# Mutating a nanobody against an acyl carrier protein

The target was an acyl carrier protein from Sphingomonadales.

Target sequence: MTRDIESVVVEAIRKVAKLVDRDTALTRDTALIEEQLLDSIELLQLVMELEKAYGIEIPLEELAPENFADIGALARLVCRHLGGRAPER

Starting nanobody, numbered sequentially: EVQLVESGGGLVQPGGSLRLSCAASGYTVSNYVNGWYRQAPGKGREFVAAIWPVGWTQYADSVKGRFTISRDNSKNTVYLQMNSLRAEDTAVYYCAALGVGVGGELYWGQGTQVTVSS

Structure prediction before any mutation:
């Protein structure tokens, strides 16, 4: 499950990030903030893409630095909220 | 209607300080991601700083340690304290607001000029 979510996170990053091209290596350990991969607008757009993809709503209190540390952390955040609102059948 | 009105720009000598204000209306600043972006002549708009609803702050590497973003929820206002200003900080500074978990609307102010020159 988390590995599948990581692939969706990578795809969403490529949609929203202006500085990421097809040759940029993106793995679960890729730092989102430390490497300046995404600015604040792009980070929020990324969250919204993931909310749309999974039919979930991520609470404001979850939008904190530990959940954006790397791709894996963001995937785990999404995973924690799949039970909060069932994905559309 | 969401409106963002920047103020506090001006001419300052290198090493000087300015504080920019972004007075917001039509939304509550603590519920949005509020940020500052800047655009120098002939360049694209670049990220400067952001403050998230939980109070998390982000900064571009070029301004870390010199600039501080903050907010005053009672005045519905976001601030950018700029210290140790350099010529390369010369730009129009824009306030931005992006809605969290609701449509994702992005709003911009009209900008305030900051000029760092001796």
């Amino acid at each position: 499950m988390t590995r599948d979510i990581e692939s969706v996170v990578v795809e969403a990053i490529r949609k929203v990030a202006k500085l990421v091209d097809r040759d940029t290596a993106l793995t679960r350990d890729t730092a989102l903030i430390e490497e300046q991969l995404l600015d604040s607008i792009e980070l929020l757009q990324l969250v919204m893409e993931l909310e749309k993809a999974y039919g979930i709503e991520i609470p404001l209190e979850e939008l904190a630095p530990e959940n954006f540390a790397d791709i894996g952390a963001l995937a785990r955040l999404v995973c924690r909220h799949l039970g909060g609102r069932a994905p559309e059948r | 209607e969401v409106q963002l009105v920047e103020s506090g720009g001006g001419l300052v000598q290198p090493g000087g300080s300015l504080r920019l204000s972004c007075a917001a209306s039509g939304y509550t600043v603590s519920n949005y991601v509020n940020g500052w972006y800047r655009q120098a002549p002939g360049k694209g708009r670049e990220f400067v700083a952001a403050i998230w609803p939980v109070g998390w702050t982000q900064y571009a590497d070029s301004v870390k340690g010199r600039f501080t973003i903050s907010r005053d929820n009672s005045k519905n206002t976001v601030y950018l304290q700029m210290n140790s200003l350099r010529a390369e900080d010369t730009a129009v500074y824009y306030c931005a607001a992006l809605g969290v978990g609701v449509g994702g609307e992005l709003y911009w102010g009209q900008g305030t000029q900051v000029t760092v020159s001796s």

All structures and outcomes were computed rather than measured, and real binding may differ.

## 1. Trp52→Phe/Gln58→Tyr/Val102→Arg

In the binder's CDR2, Trp52 lay against target Ser40, Leu43, Leu44, Leu63 and Phe68, while Gln58 grazed target Ile33, Leu38, Ser40 and Leu43. Val102, in CDR3, made no lasting contact. The predicted verdict on the triple mutant was improved binding, and it became the best design so far.

Tyr58 settled against target Ile33, Leu38, Asp39 and Leu43 and hydrogen-bonded to the Leu38 backbone. Phe52 only brushed target Leu43 and Leu63, and Arg102 remained free. Binder Phe47, Trp56 and Asp61 gained contacts with target Ser40, Leu63 and Gln36, respectively. A smaller ring at 52 may have let its neighbors seat better, but this mutant could not separate the three contributions.

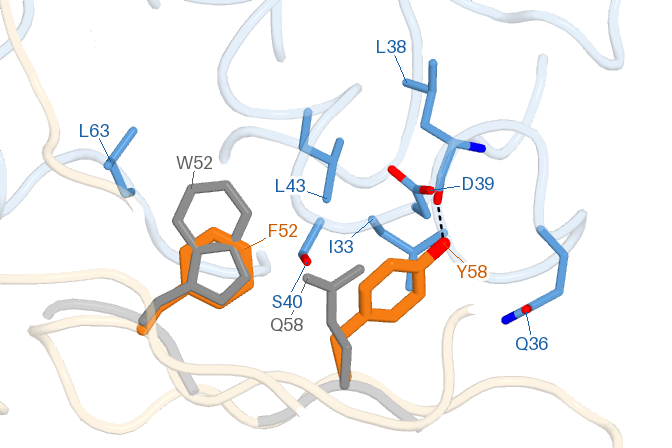
Gln58→Tyr and Trp52→Phe, with old side chains gray, new ones orange, and target residues including Ile33, Leu38, Asp39 and Leu43 blue. Only one of the repeated predictions is pictured each time, with dashes for its possible hydrogen bonds; the text follows the consensus of the predictions, so the two can differ.

## 2. Trp56→Lys

Trp56, in CDR2, covered a nonpolar patch formed by target Ile33, Leu63, Ala64, Pro65 and Phe68. With lysine there, the binder's predicted hold was far weaker. No reliable complex emerged, probably because a flexible, charged chain replaced a broad aromatic surface.

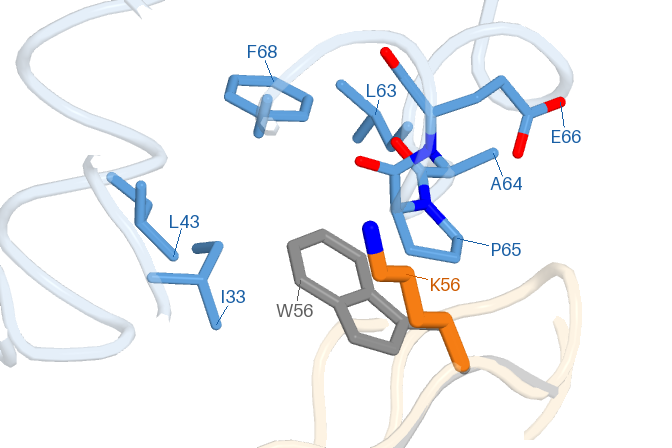
Trp56→Lys, overlaid on the earlier pose beside target Ile33, Pro65 and Phe68.

## 3. Phe52→Trp/Trp56→Val/Gly99→Asn

Binder Phe52 brushed target Leu43 and Leu63, Trp56 covered the nonpolar patch, and Gly99 in CDR3 grazed target Leu44. Predicted binding was greatly weakened relative to the best design so far. The mutant could not be placed with confidence. Losing the ring at 56 was a plausible cause, although the other mutations may have contributed.

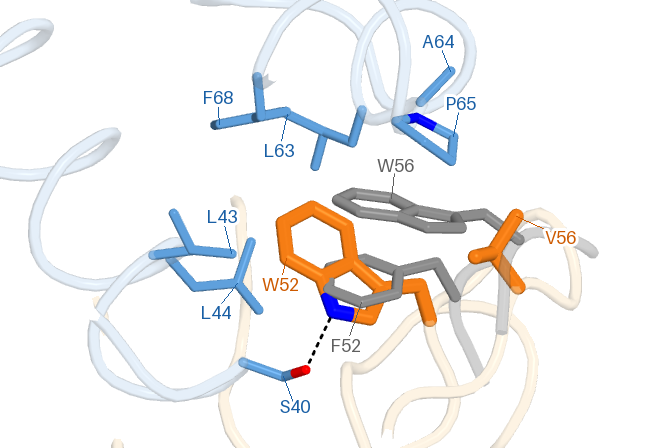
Trp56→Val and Phe52→Trp near target Leu43, Leu63 and Phe68.

## 4. Tyr59→Thr

Tyr59, in CDR2, hydrogen-bonded through its backbone to target Gln36. The threonine mutant was predicted to associate more readily than the best design so far and was carried forward.

The backbone bond survived, and neighboring binder Tyr58 gained contact with target Gln36. The benefit therefore seemed indirect: threonine, which favors extended strands, may have helped position this segment.

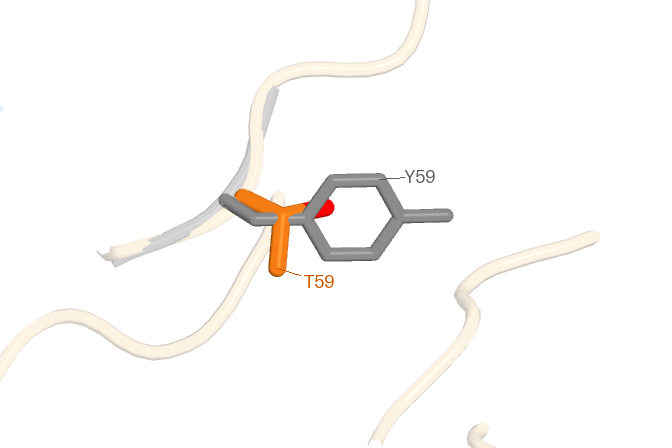
Tyr59→Thr, with no target residue close enough to draw.

## 5. Trp56→Pro

Binder Trp56 still rested on target Ile33, Leu63, Ala64, Pro65 and Phe68. The proline mutant was expected to lose much of its affinity, and it gave no dependable structure. Although nonpolar, proline was probably too small to span the patch, and it may also have distorted the loop.

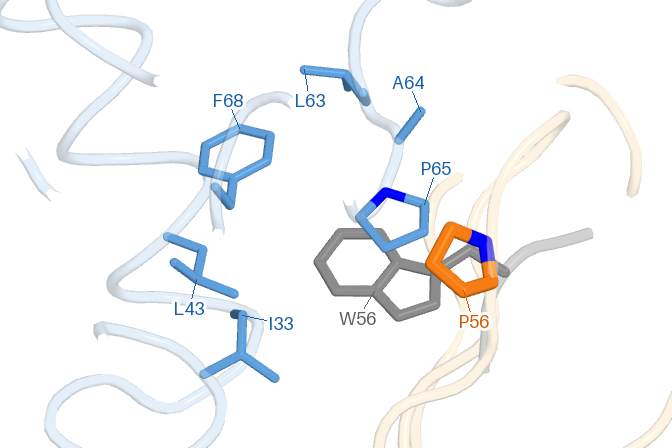
Trp56→Pro, overlaid on the earlier pose beside target Leu63, Pro65 and Phe68.

## 6. Leu106→Pro

Leu106, in CDR3, lay against target Ile41. Proline was computed to be an affinity-enhancing change, and this mutant became the best design so far.

Pro106 kept the contact with target Ile41. Binder Tyr32 replaced Val100 against target Leu60, Phe52 closed onto target Leu63, and Leu98 reached target Ser40. Because proline restricts the backbone, it may have steadied CDR3 in a shape that improved the wider fit.

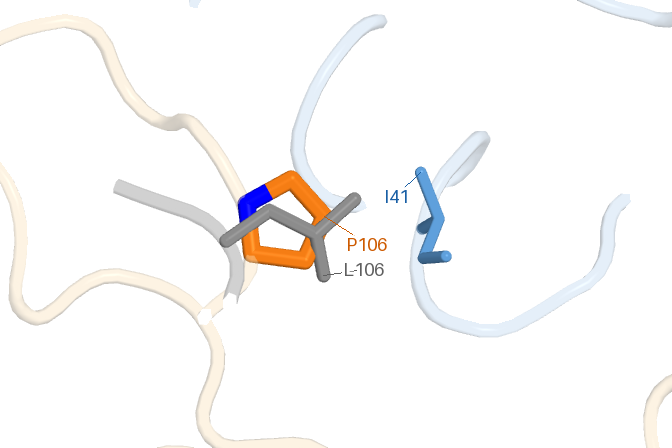
Leu106→Pro beside target Ile41.

## 7. Asn31→Arg

Asn31, in CDR1, made glancing contact with target Leu60. The predicted verdict on arginine was essentially unchanged binding, and it was not retained. Arg31 touched the same leucine just as lightly, and its charge apparently found no partner.

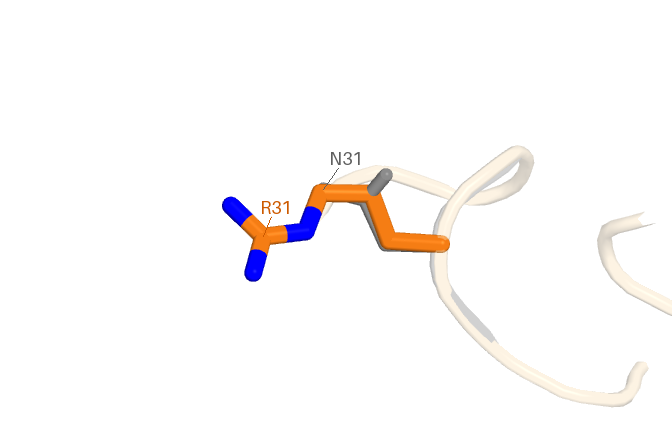
Asn31→Arg, with no target residue near enough to show.

## 8. Gly101→Arg

Gly101, in CDR3, had no persistent contact with the target. In the arginine mutant, the binder's modelled hold was about the same, so glycine stayed. Arg101 also made no lasting contact and probably faced solvent.

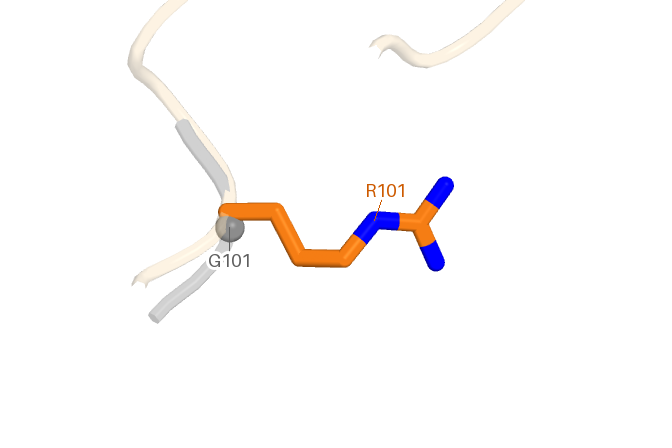
Gly101→Arg, with no target residue within drawing range.

## 9. Phe52→Trp

Binder Phe52 rested against target Leu43 and Leu63, and this mutation restored the starting residue. Predicted binding fell sharply relative to the best design so far.

Trp52 itself touched more of the target, adding Ser40 and Phe68 and hydrogen-bonding to the serine. However, binder Tyr37 lost its hydrogen bonds to the side chain and backbone of target Ser40, and binder Pro53 lost contact with target Leu60. The larger ring seemed to gain its contacts at the expense of more valuable ones.

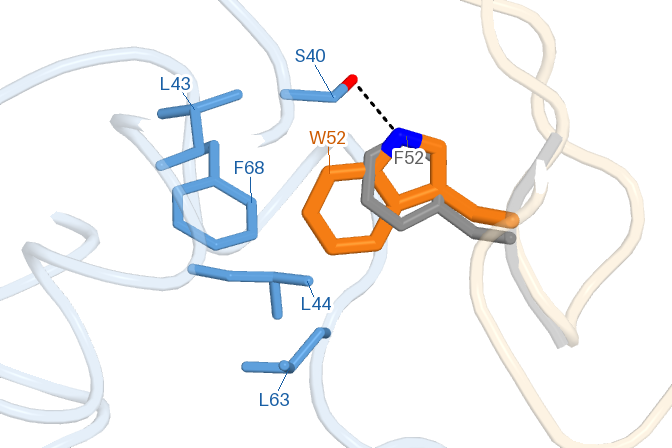
Phe52→Trp among target Ser40, Leu43, Leu44, Leu63 and Phe68.

## 10. Ala50→Arg

Ala50, in CDR2, just reached target Ser40. The arginine mutant was predicted to associate far less readily than the best design so far. No convincing binding mode was found, perhaps because the site lacked room for a long, charged side chain.

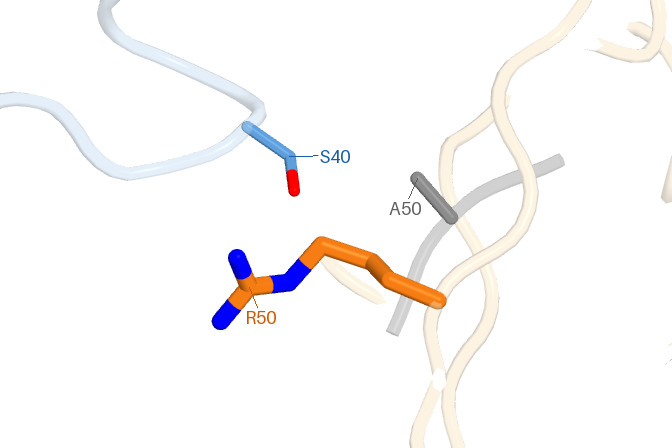
Ala50→Arg beside target Ser40.

## 11. Leu98→Phe

Leu98, in CDR3, fitted against Ser40, Ile41 and Leu44 on a target helix. The phenylalanine mutant was expected to lose a great deal of affinity. Phe98 kept target Ile41 and Leu44 but lost Ser40. That small difference hardly explained the drop, although a rigid ring may have followed the helix surface less well.

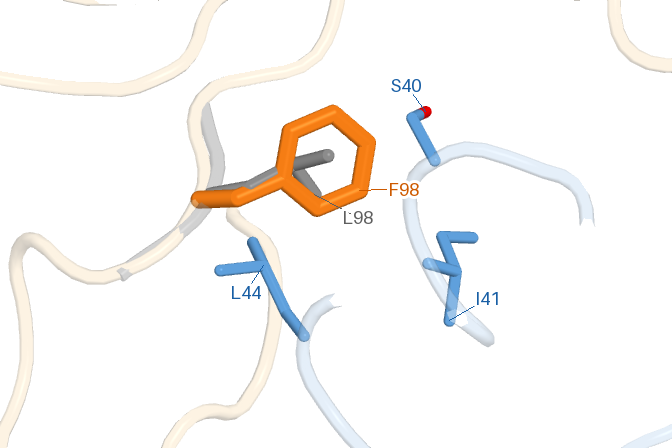
Leu98→Phe beside target Ser40, Ile41 and Leu44.

## 12. Val54→His/Trp56→Val/Gly104→Phe

In CDR2, Val54 contacted target Glu61 and Ala64, and Trp56 covered the nonpolar patch. Gly104, in CDR3, skimmed target Met48. Together, the mutations were computed to be strongly affinity-reducing, and the complex became uncertain. The result fitted earlier losses of Trp56 but could not be assigned to one mutation.

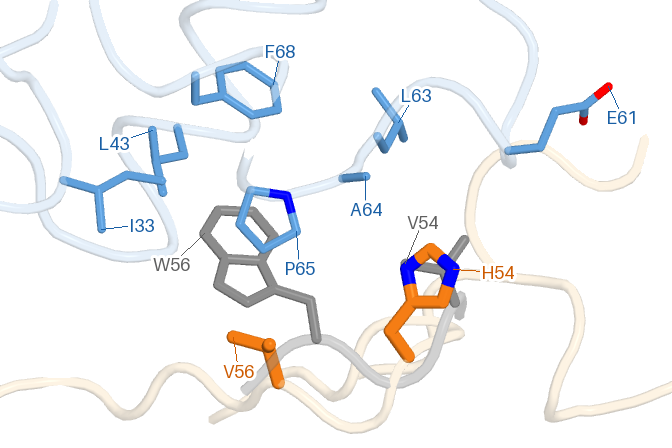
Trp56→Val and Val54→His near target Glu61, Ala64, Pro65 and Phe68.

## 13. Trp56→Arg

Binder Trp56 bridged target Ile33, Phe68 and the stretch from Leu63 to Pro65. The predicted verdict on arginine was greatly reduced binding, with no trustworthy placement. Arginine's tip is flat, but its charge presumably made it a poor substitute on a hydrophobic surface.

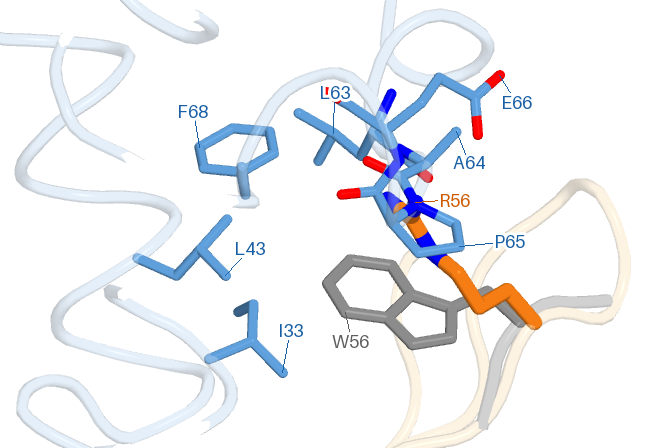
Trp56→Arg, overlaid on the earlier pose beside target Ile33, Pro65 and Phe68.

## 14. Trp56→Val/Leu98→Val/Pro106→Tyr

Binder Trp56 occupied the nonpolar patch, Leu98 met target Ser40, Ile41 and Leu44, and Pro106 touched target Ile41. In this mutant, the binder's predicted hold was far weaker, and its position was unresolved. Shortening two contact residues and removing the proline could each have contributed.

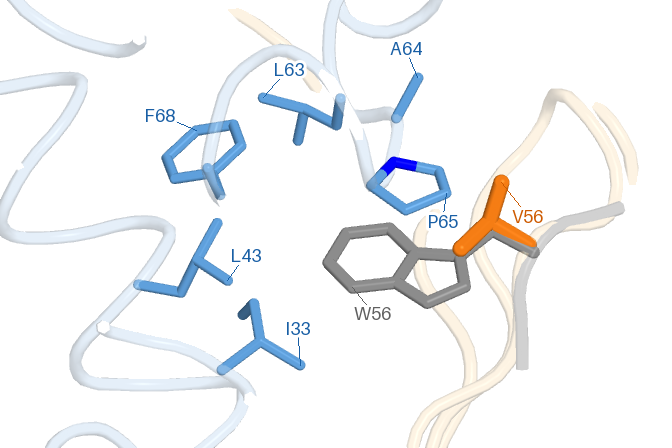
Trp56→Val, overlaid on the earlier pose beside target Ile33, Leu63 and Phe68.

## 15. Leu98→Trp

Binder Leu98 sat against target Ser40, Ile41 and Leu44. With tryptophan, computed binding was much weaker than in the best design so far, and no credible complex formed. Taken with the phenylalanine result, this suggested that the site could not accommodate aromatic bulk.

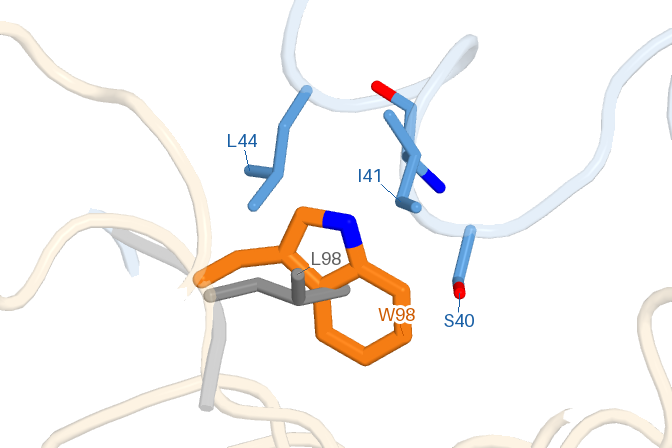
Leu98→Trp, overlaid on the earlier pose beside target Ser40, Ile41 and Leu44.

## 16. Val54→Phe

Binder Val54 lay against target Glu61 and Ala64. The phenylalanine mutant was predicted to associate much less readily than the best design so far. Its contacts could not be established, but the ring may have crowded the target segment that also supported binder Trp56.

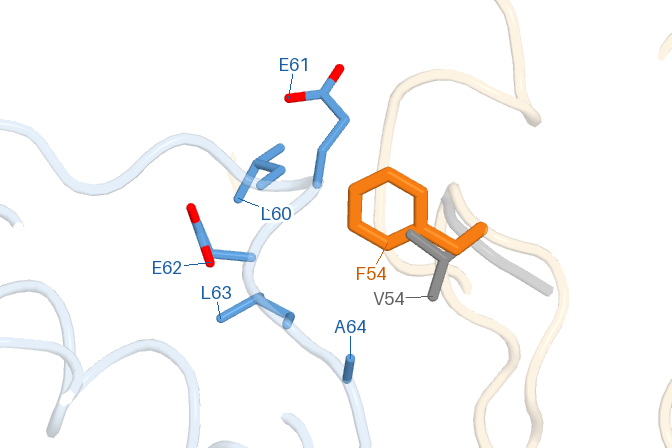
Val54→Phe, overlaid on the earlier pose beside target Leu60 through Ala64.

## 17. Phe52→Gly/Leu98→Ile/Gly99→Leu

Binder Phe52 contacted target Leu43 and Leu63, Leu98 met target Ser40, Ile41 and Leu44, and Gly99 grazed target Leu44 and Leu60. The mutant was expected to lose affinity heavily and yielded no reliable structure. A cavity at 52, altered branching at 98 and crowding at 99 were all possible causes.

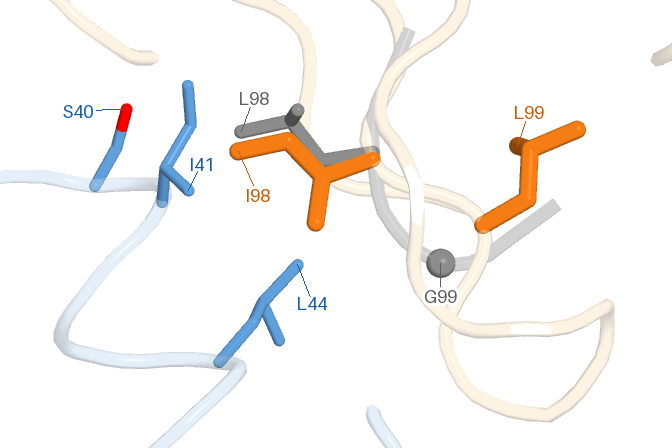
Leu98→Ile and Gly99→Leu, overlaid on the earlier pose beside target Ser40, Ile41 and Leu44.

## 18. Ala50→Pro

Binder Ala50 lightly touched target Ser40. Proline was computed to be an affinity-reducing change. Pro50 made fuller contact with that serine, but binder Phe47 lost it, and binder Tyr58 lost its packing against target Gln36 and Leu38. A local gain apparently disturbed the surrounding fit.

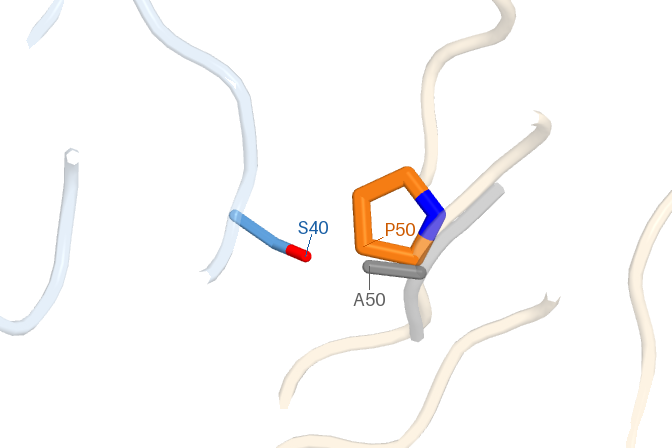
Ala50→Pro beside target Ser40.

## 19. Asn31→Tyr

Binder Asn31 only skimmed target Leu60. The predicted verdict on tyrosine was greatly reduced binding, and no well-defined complex resulted. The contacts did not explain this, particularly as the large arginine had been tolerated.

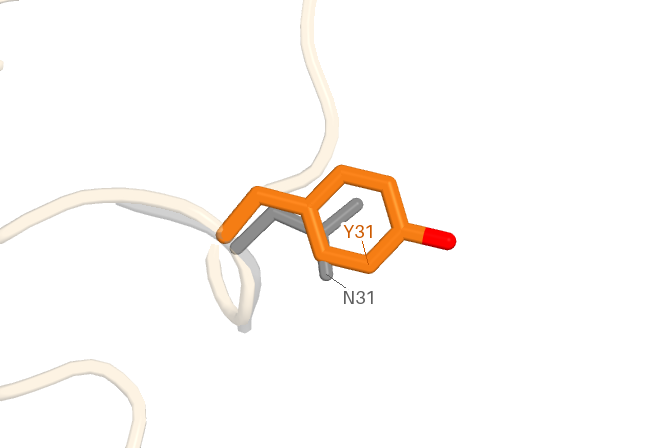
Asn31→Tyr, overlaid on the earlier pose, with no target residue close enough to draw.

## The final design and the target's preferences

Mutant 6 was the best overall, with far better predicted binding than the starting nanobody. It carried Trp52→Phe/Gln58→Tyr/Tyr59→Thr/Val102→Arg/Leu106→Pro.

Final sequence: EVQLVESGGGLVQPGGSLRLSCAASGYTVSNYVNGWYRQAPGKGREFVAAIFPVGWTYTADSVKGRFTISRDNSKNTVYLQMNSLRAEDTAVYYCAALGVGRGGEPYWGQGTQVTVSS

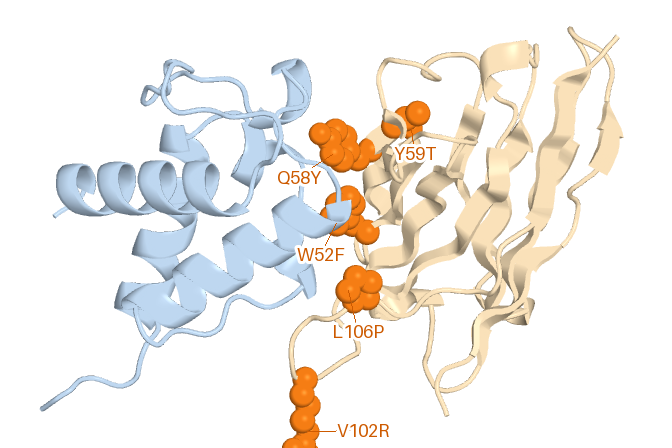
The final complex, with the target pale blue, the binder pale orange and the mutated side chains as orange spheres.

The predictions favored closely fitted hydrophobic side chains on the binder: tryptophan at 56 over the nonpolar patch, phenylalanine at 52 against target Leu43 and Leu63, and leucine at 98 against target Ile41 and Leu44. Binder Pro106 and Trp108 also met target Ile41.

Polar contacts accompanied this core. Binder Tyr37 hydrogen-bonded to target Asp39 and Ser40, Tyr58 to the target Leu38 backbone, and Asp61 and the Thr59 backbone to target Gln36. Tyr58 was never tested alone, and Tyr37, Asp61 and Trp108 were never varied. Threonine at 59 and proline at 106 appeared to help by positioning other residues.

The predictions disfavored replacing binder Trp56, enlarging Ala50 or Val54, and placing an aromatic ring at 98 or tyrosine at 31, while arginine at 31 or 101 offered nothing. They also argued against side chains, such as tryptophan at 52 or proline at 50, that gained contacts of their own while their neighbors lost theirs.